Minibinder design against a bacterial polymerase nucleotidyl transferase domain-containing protein

The site on this bacterial polymerase nucleotidyl transferase domain-containing protein is largely helical and rich in tyrosine and tryptophan. A binder has to cover those broad rings while accommodating the polar groups on and around them. All structures and outcomes here are computed predictions, judged at the interface, and none is a measurement.

Target sequence: MEGLEKVVQELRVNSIEGEIWIDGSFVTEKMNPEDVDLVLRIAAQFYENATQTRREAVNWLASNLRNTHLCHSYYFMEWPEDHTNYWVGQYMYNYWMRQFGFSRSNEMKGIPVVVL

Starting binder, 82 residues: NDYRYRLTIKNLDYGDEVSRYFNDEEAMLDQLFTLLNFLKQIGRMDDDEFDEARRRARRGVERGEVTLEYEKGGPLRVRVRQ

Co-folded model of the target and the binder:
Amino acid sequence: MEGLEKVVQELRVNSIEGEIWIDGSFVTEKMNPEDVDLVLRIAAQFYENATQTRREAVNWLASNLRNTHLCHSYYFMEWPEDHTNYWVGQYMYNYWMRQFGFSRSNEMKGIPVVVL
Amino acid sequence: NDYRYRLTIKNLDYGDEVSRYFNDEEAMLDQLFTLLNFLKQIGRMDDDEFDEARRRARRGVERGEVTLEYEKGGPLRVRVRQ
Repeated sequence: MEGLEKVVQELRVNSIEGEIWIDGSFVTEKMNPEDVDLVLRIAAQFYENATQTRREAVNWLASNLRNTHLCHSYYFMEWPEDHTNYWVGQYMYNYWMRQFGFSRSNEMKGIPVVVL
Repeated sequence: NDYRYRLTIKNLDYGDEVSRYFNDEEAMLDQLFTLLNFLKQIGRMDDDEFDEARRRARRGVERGEVTLEYEKGGPLRVRVRQ
């Protein structure tokens, strides 16, 4: 959890807006309970209009944070329905929903969310 | 009457082949690069492969044809048509 808190703090310091979906094995009987999977859901317009510093913070999130923060971290963008990228945004959303919204036995489960 | 660009995506869903059509090169490349970044994040390509795929796409658009096909071991397909 300490690594997750540091990731959230870094995103907040950089004024990143969006949702962080959290999935972690520490709630189960996993041997390494400190590992956390997270994905930042962000509006594409926010990313495109962001300062270079904010874009770099988002890109940093998708770098390898396993060794420094014990996090497997990702991001994906979403577009409004009338944008040509809407399809690819929905494809990525469905991929992450499948990874975070279902257990290993394919049962639906809630997704903890931090709103930024 | 004809679209200038066709982006063909294979094996991103059920192994189906989906074509997306564009008149704007920037819009086509933006969608392609978004998919490449996604593939990199989920471990389907590394940084070098990602950079090379982007370079190939830009070169292919200039020459009027490029094929990027993603599957296990394959690239995404991009086709430029005038």

The binder's first helix supplies most of the starting interface. Its T34, L35, F38 and I42 lie against target W79, V88, Y91, M92, Y95 and W96, while its D30, Q31, N37 and Q41 make hydrogen bonds. From the strands, binder I9 and R20 touch target W87. Each variant mutates the running best, initially this design.

1. The first variant combines L12F and L35V, and predicted binding worsens. Binder L12, in a loop, has no steady target contact, while helix residue L35 rests on target V88. The shorter valine may fill that space less well, but the variant has no reliable pose and the phenylalanine could also be responsible. The starting design stays.

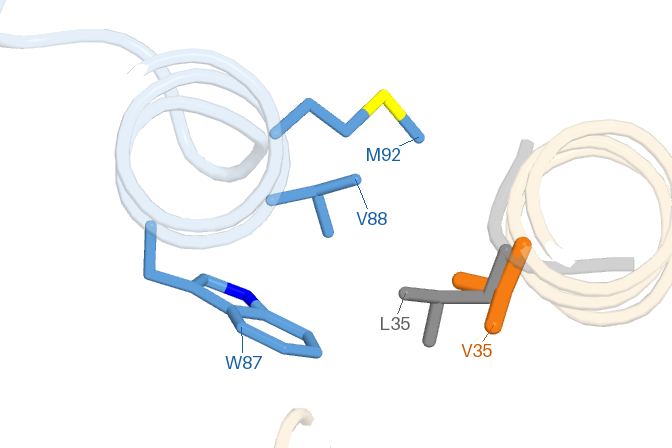
L35V beside target W87, V88 and M92, with the old side chain gray, the new one orange and target residues blue. In every panel, a dashed line is a polar contact in that particular model; a bond that most other predictions lack is treated as absent in the text.

2. The complex bearing F38Y and Q41M is predicted to be far looser than with the running best. Binder F38 nestles among target Y91, M92, Y95 and W96, and binder Q41 touches target A62 and Y75 and hydrogen-bonds to the Y75 backbone. No dependable pose emerges. Burying a tyrosine hydroxyl in those hydrophobic surroundings could be costly, though the two mutations are not separated.

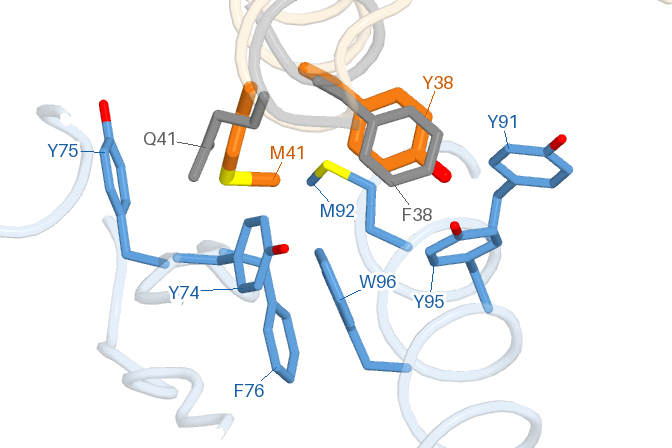
F38Y and Q41M laid onto the earlier pose, near target Y75, Y91, M92, Y95 and W96.

3. Binding-wise, the N11I and L12A variant is predicted to be improved. Neither original side chain holds a steady contact. Now I11, on the first strand, lies against target Y91, a reasonable partner for a hydrophobic group, while A12 stays clear. Binder Y14 also gains contact with target Y91 and N94 and a hydrogen bond to the Y91 backbone, so the benefit may be partly indirect. Both mutations carry forward.

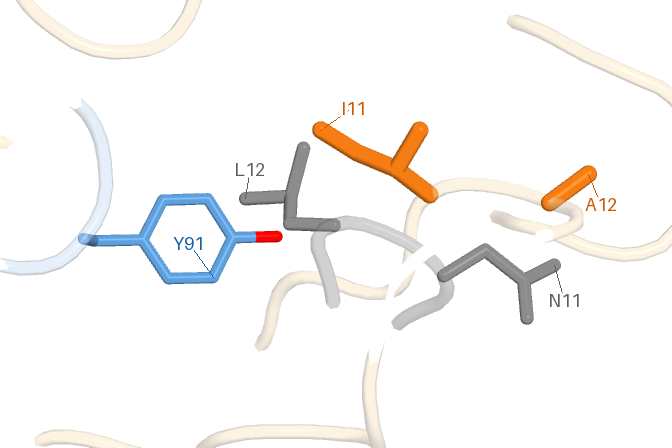
N11I and L12A near target Y91, with the old binder laid onto the new pose.

4. As a variant of the running best, R20A with A27I and N37P is predicted to be a much weaker binder, with no trustworthy pose. Alanine removes the long side chain that binder R20, on the second strand, lays against target W87. Proline removes the hydrogen bond from binder N37 to target Y75 and probably disturbs the helix. Binder A27 has no steady contact to lose.

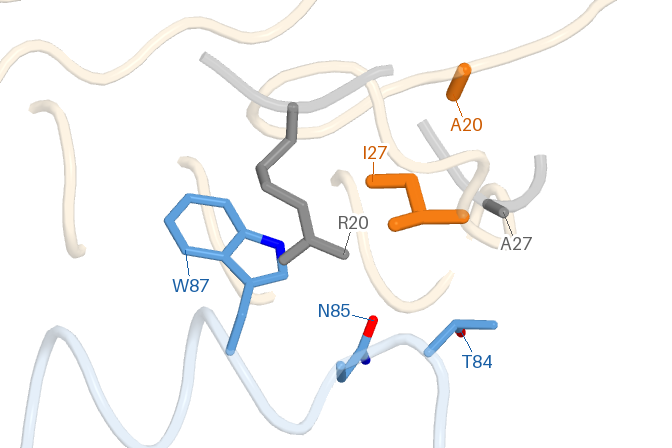
R20A and A27I laid onto the earlier pose, near target T84, N85 and W87.

5. The binder bearing F38I and I42V is expected to stick to the target far worse than the running best. These residues sit a helical turn apart and share target Y95 and W96. Both replacements are smaller and still hydrophobic, which suggests that this patch needs volume and shape as well as nonpolar character. The placement is too uncertain to confirm that.

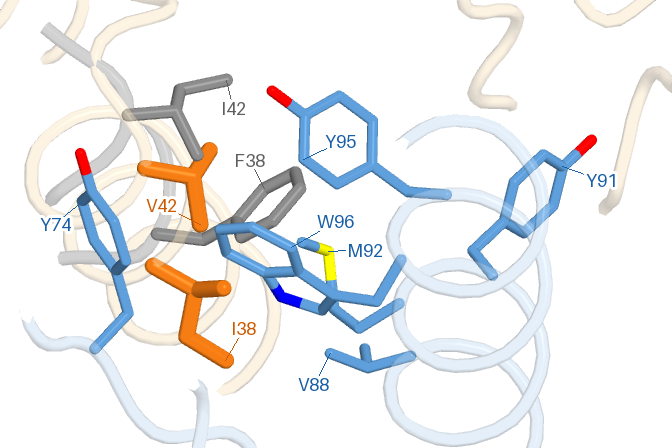
F38I and I42V beside target Y91, M92, Y95 and W96.

6. Looking at R20E with I42W, the predicted binding verdict is strongly unfavorable. Glutamate puts a shorter, negative side chain where binder R20 meets the ring of target W87. Tryptophan may be too bulky for the place binder I42 occupies against target Y95 and W96. Without a credible pose, either remains a possible cause.

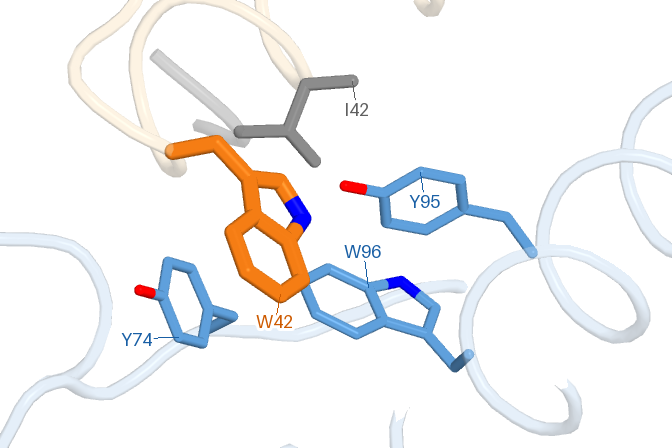
I42W laid onto the earlier pose, beside target Y74, Y95 and W96.

7. Next come R20N and Q41A, and predicted binding falls sharply. Asparagine lacks the reach of arginine toward target W87, and alanine gives up most of the side chain that meets target A62 and Y75. Trimming two separate contacts may be too much, and the binder finds no convincing position.

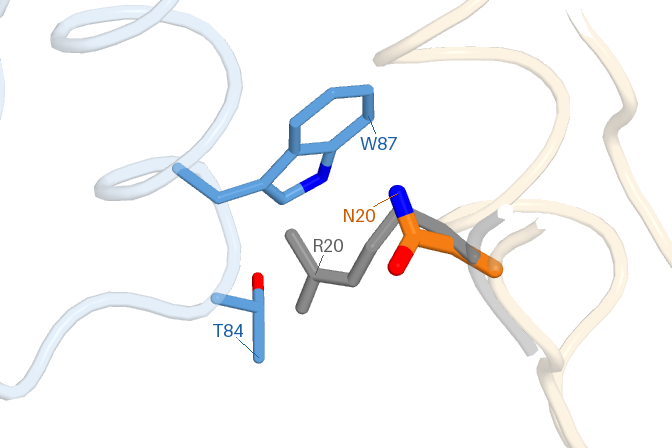
R20N laid onto the earlier pose, near target T84 and W87.

8. With Q31L and Q41Y, the modelled complex is likely much looser, and its arrangement is unresolved. Binder Q31 hydrogen-bonds to target N85, W87 and the T84 backbone, which leucine's side chain cannot do despite its similar size. Tyrosine at binder position 41 may also crowd target A62 and Y75.

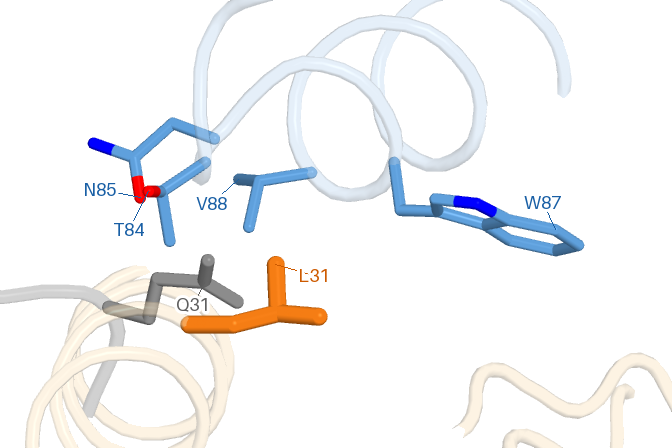
Q31L beside target T84, N85, W87 and V88.

9. In predicted binding, the D30E, N37G and Q41A variant is badly impaired. Glutamate lengthens the binder side chain that hydrogen-bonds to target N85. The other two mutations remove both side-chain hydrogen bonds to target Y75, and glycine also tends to destabilize a helix. No reliable pose shows which matters most.

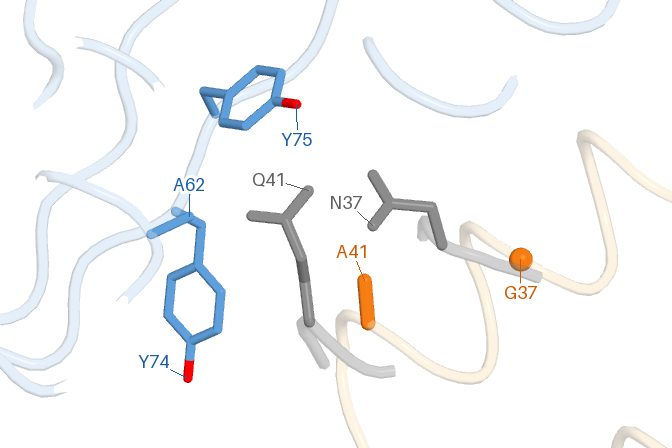
Q41A and N37G near target A62, Y74 and Y75.

10. Combining Y14N, R20Q and I42Y gives what is predicted to be a far weaker binder. In the running best, loop residue Y14 touches target Y91, N94, Y95 and R98 and hydrogen-bonds to the backbones of Y91 and Y95. The variant also drops the positive charge beside target W87 and adds a large ring beside target Y95 and W96. Its placement is uncertain, and the loss cannot be apportioned.

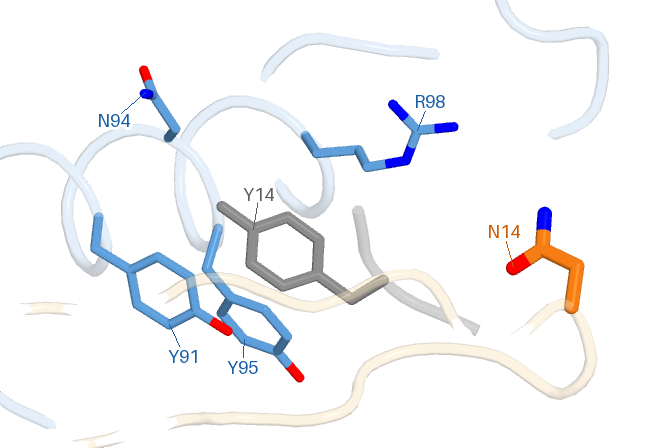
Y14N laid onto the earlier pose, near target Y91, N94, Y95 and R98.

11. The binder bearing Y14E and L35F is expected to stick about as well as the running best. E14 keeps none of the tyrosine's steady contacts. F35 touches target V88 and Y91 but loses the leucine's contact with W87. Binder T34 gains target W79, while binder D30 comes near the like charge of target E48. Y14 therefore seems dispensable, at least alongside F35. Neither mutation is kept.

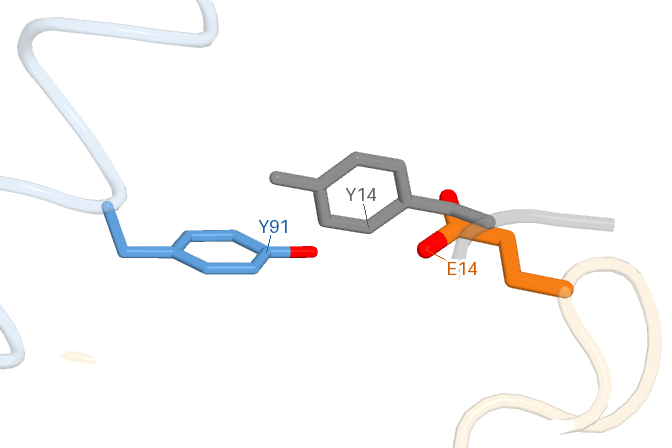
Y14E near target Y91, with the old binder laid onto the new pose.

12. For I11Y with R20Y, the computed verdict on binding is heavily unfavorable. Binder I11 lies on target Y91 and binder R20 on target W87, so each new tyrosine faces a ring. Aromatic pairing needs room and a suitable angle, which these strand positions may not provide. No well-defined complex results.

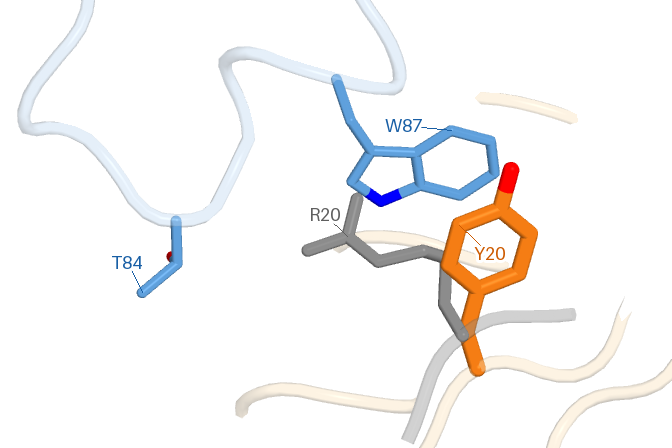
R20Y laid onto the earlier pose, near target T84 and W87.

13. The mutations here are R20L and T34F, and predicted binding worsens greatly, leaving no dependable pose. Leucine offers target W87 a hydrophobic surface without arginine's length or charge. Binder T34 fits against target V88 and M92, where a phenyl ring may simply be too large.

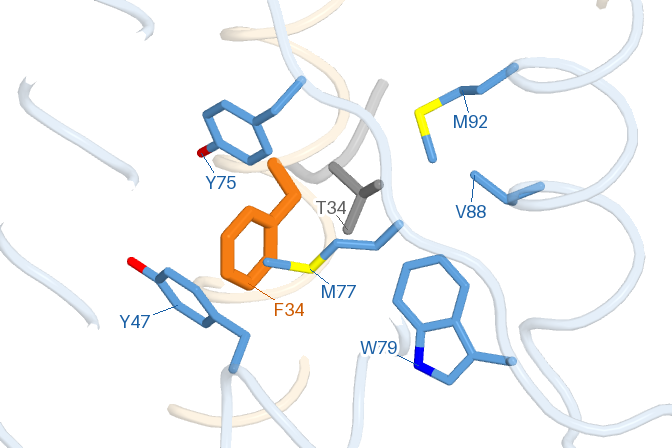
T34F among target Y75, W79, V88 and M92.

14. The complex carrying L35E and Q41D is predicted to be far looser. The binder adopts a different pose, in which E35 hydrogen-bonds to target Y91, touches Y95 and forms a salt bridge with R98, instead of covering W87, V88 and Y91 as leucine does. D41 loses steady contact with the target. The new polar pairings apparently cannot repay the lost fit.

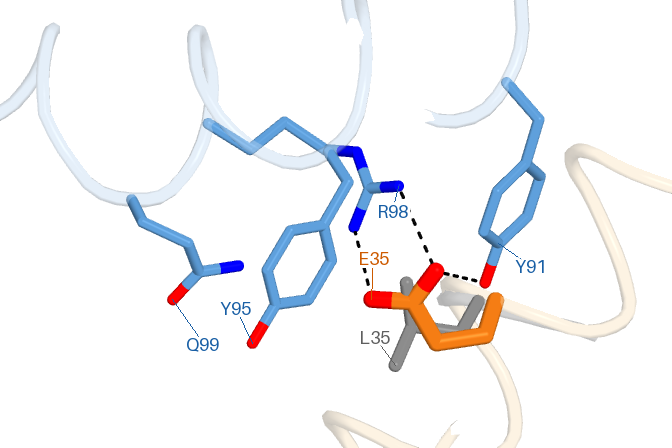
L35E near target Y91, Y95, R98 and Q99, with the old binder laid onto the new pose.

15. Binding-wise, the F22S and K72R variant is improved in the prediction. Neither position, one on the second strand and one in a loop, touches the target steadily before or after, so their own contacts do not explain it. Elsewhere, binder L7 gains target W87 and binder V18 gains target Y91, while binder Y14 trades its Y91 contacts and N94 packing for a hydrogen bond to the target's N94 backbone. The strands may have settled differently. Both mutations carry forward.

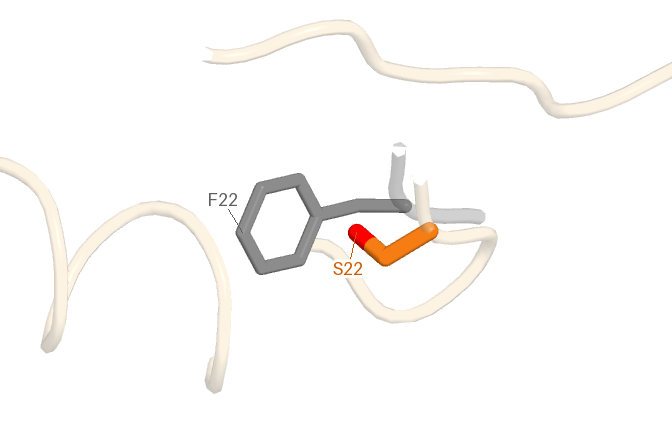
F22S, with no target residue close enough to be drawn.

16. As a variant of the running best, I11N with A12L and F33E is predicted to be a stronger binder. The first two mutations restore the starting residues, and N11 only grazes target Y91 and Y95. Binder positions 12 and 33 make no steady contact. The gains appear elsewhere: binder D16 forms a salt bridge with target R98, binder T34 reaches target W79, and binder I42 reaches target Y74. Binder Y14 lets go of target N94 and Y95. The effect looks indirect, and all three mutations carry forward.

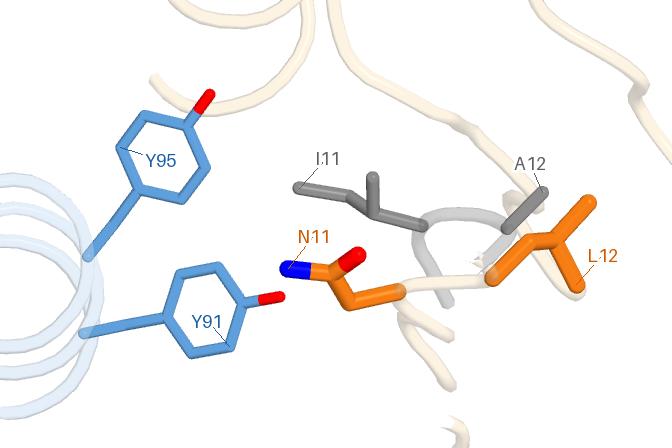
I11N and A12L near target Y91 and Y95.

17. The binder bearing L7F, D16A and I42V is expected to stick far worse than the running best. F7 still touches target W87, but A16 cannot pair with target R98, and V42 keeps target Y95 and W96 while losing Y74. Binder I9 and V18 also leave target Y91, although binder L12 and F38 gain it. The lost salt bridge and the shorter reach at 42 are both plausible causes.

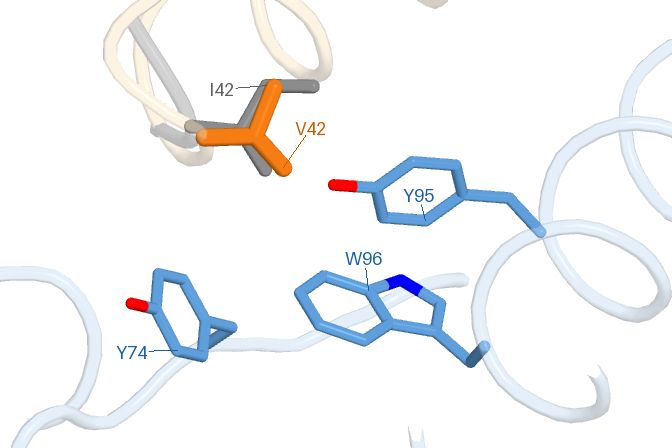
I42V beside target Y74, Y95 and W96.

18. Looking at L7V with R20P, the predicted verdict is strongly unfavorable. Both new residues still touch target W87, but binder V18 leaves target W87 and Y91, and the salt bridge from binder D16 to target R98 disappears. Binder E17 and S19 meet those rings instead. Proline lacks the backbone NH used in strand pairing and may distort the second strand.

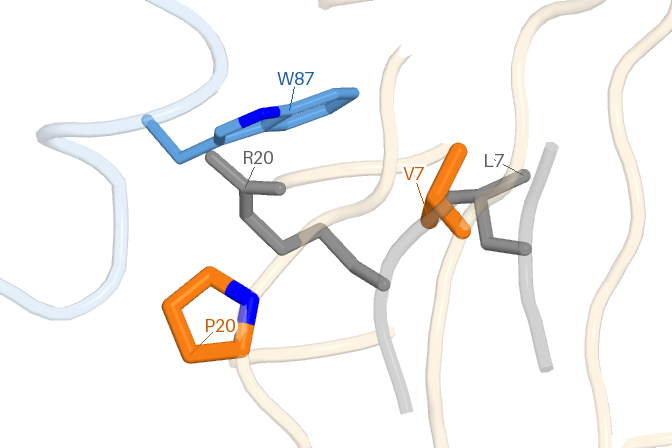
L7V and R20P beside target W87.

19. With T34I and Q41M, predicted binding holds. I34, branched like threonine, keeps target W79, V88 and M92 and adds N85. M41 keeps target A62 and Y75 and adds Y74, but gives up the backbone hydrogen bond. Binder N37 also loses its bond to target Y75, and a salt bridge that the running best makes from binder R72 to target D37 breaks. Added packing may offset the polar losses. This tolerance of M41 makes F38Y the likelier culprit in variant 2. Neither mutation is kept.

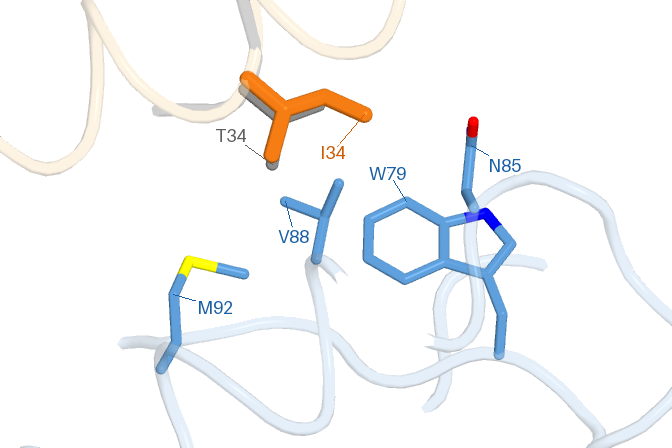
T34I among target W79, N85, V88 and M92.

The best design overall is variant 16, predicted to bind far better than the start and with a confidently modelled interface. It differs from the start only by F22S, F33E and K72R.

Final binder: NDYRYRLTIKNLDYGDEVSRYSNDEEAMLDQLETLLNFLKQIGRMDDDEFDEARRRARRGVERGEVTLEYERGGPLRVRVRQ

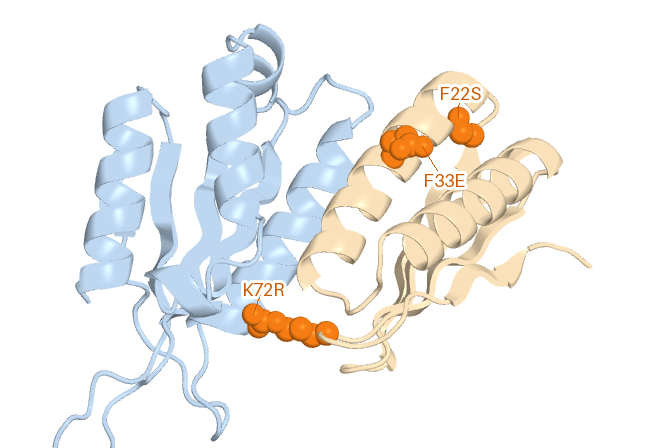
The final complex, with the target pale blue, the binder pale orange and the side chains that differ from the start as orange spheres.

The predictions favor a closely fitted hydrophobic helix face, with F38 against target M92, Y95 and W96, and I42 against target Y74, Y95 and W96. Binder position 34 suits a compact branched residue, threonine or isoleucine, and position 35 suits leucine or phenylalanine over target V88. On the strands, binder L7, I9, V18 and R20 cover target W87 and Y91, with binder Y70 also bonding to Y91. Every replacement of R20, F38 or I42 is predicted to bind far worse, though always alongside other mutations.

Around that core, the predictions favor well-placed polar partners: binder Q31 for target W87 and the T84 backbone, binder N37 and a long, unbranched residue at 41 for target Y75, binder D16 for target R98, and binder R72 for target D37, Y74 and Q99. They argue against resizing positions 38 and 42, a large ring at 34, acids at 35 and 41, and proline or glycine within the contacting helix, or proline in the second strand. Positions without direct contact deserve attention too, since every predicted improvement comes from mutating at least one of them.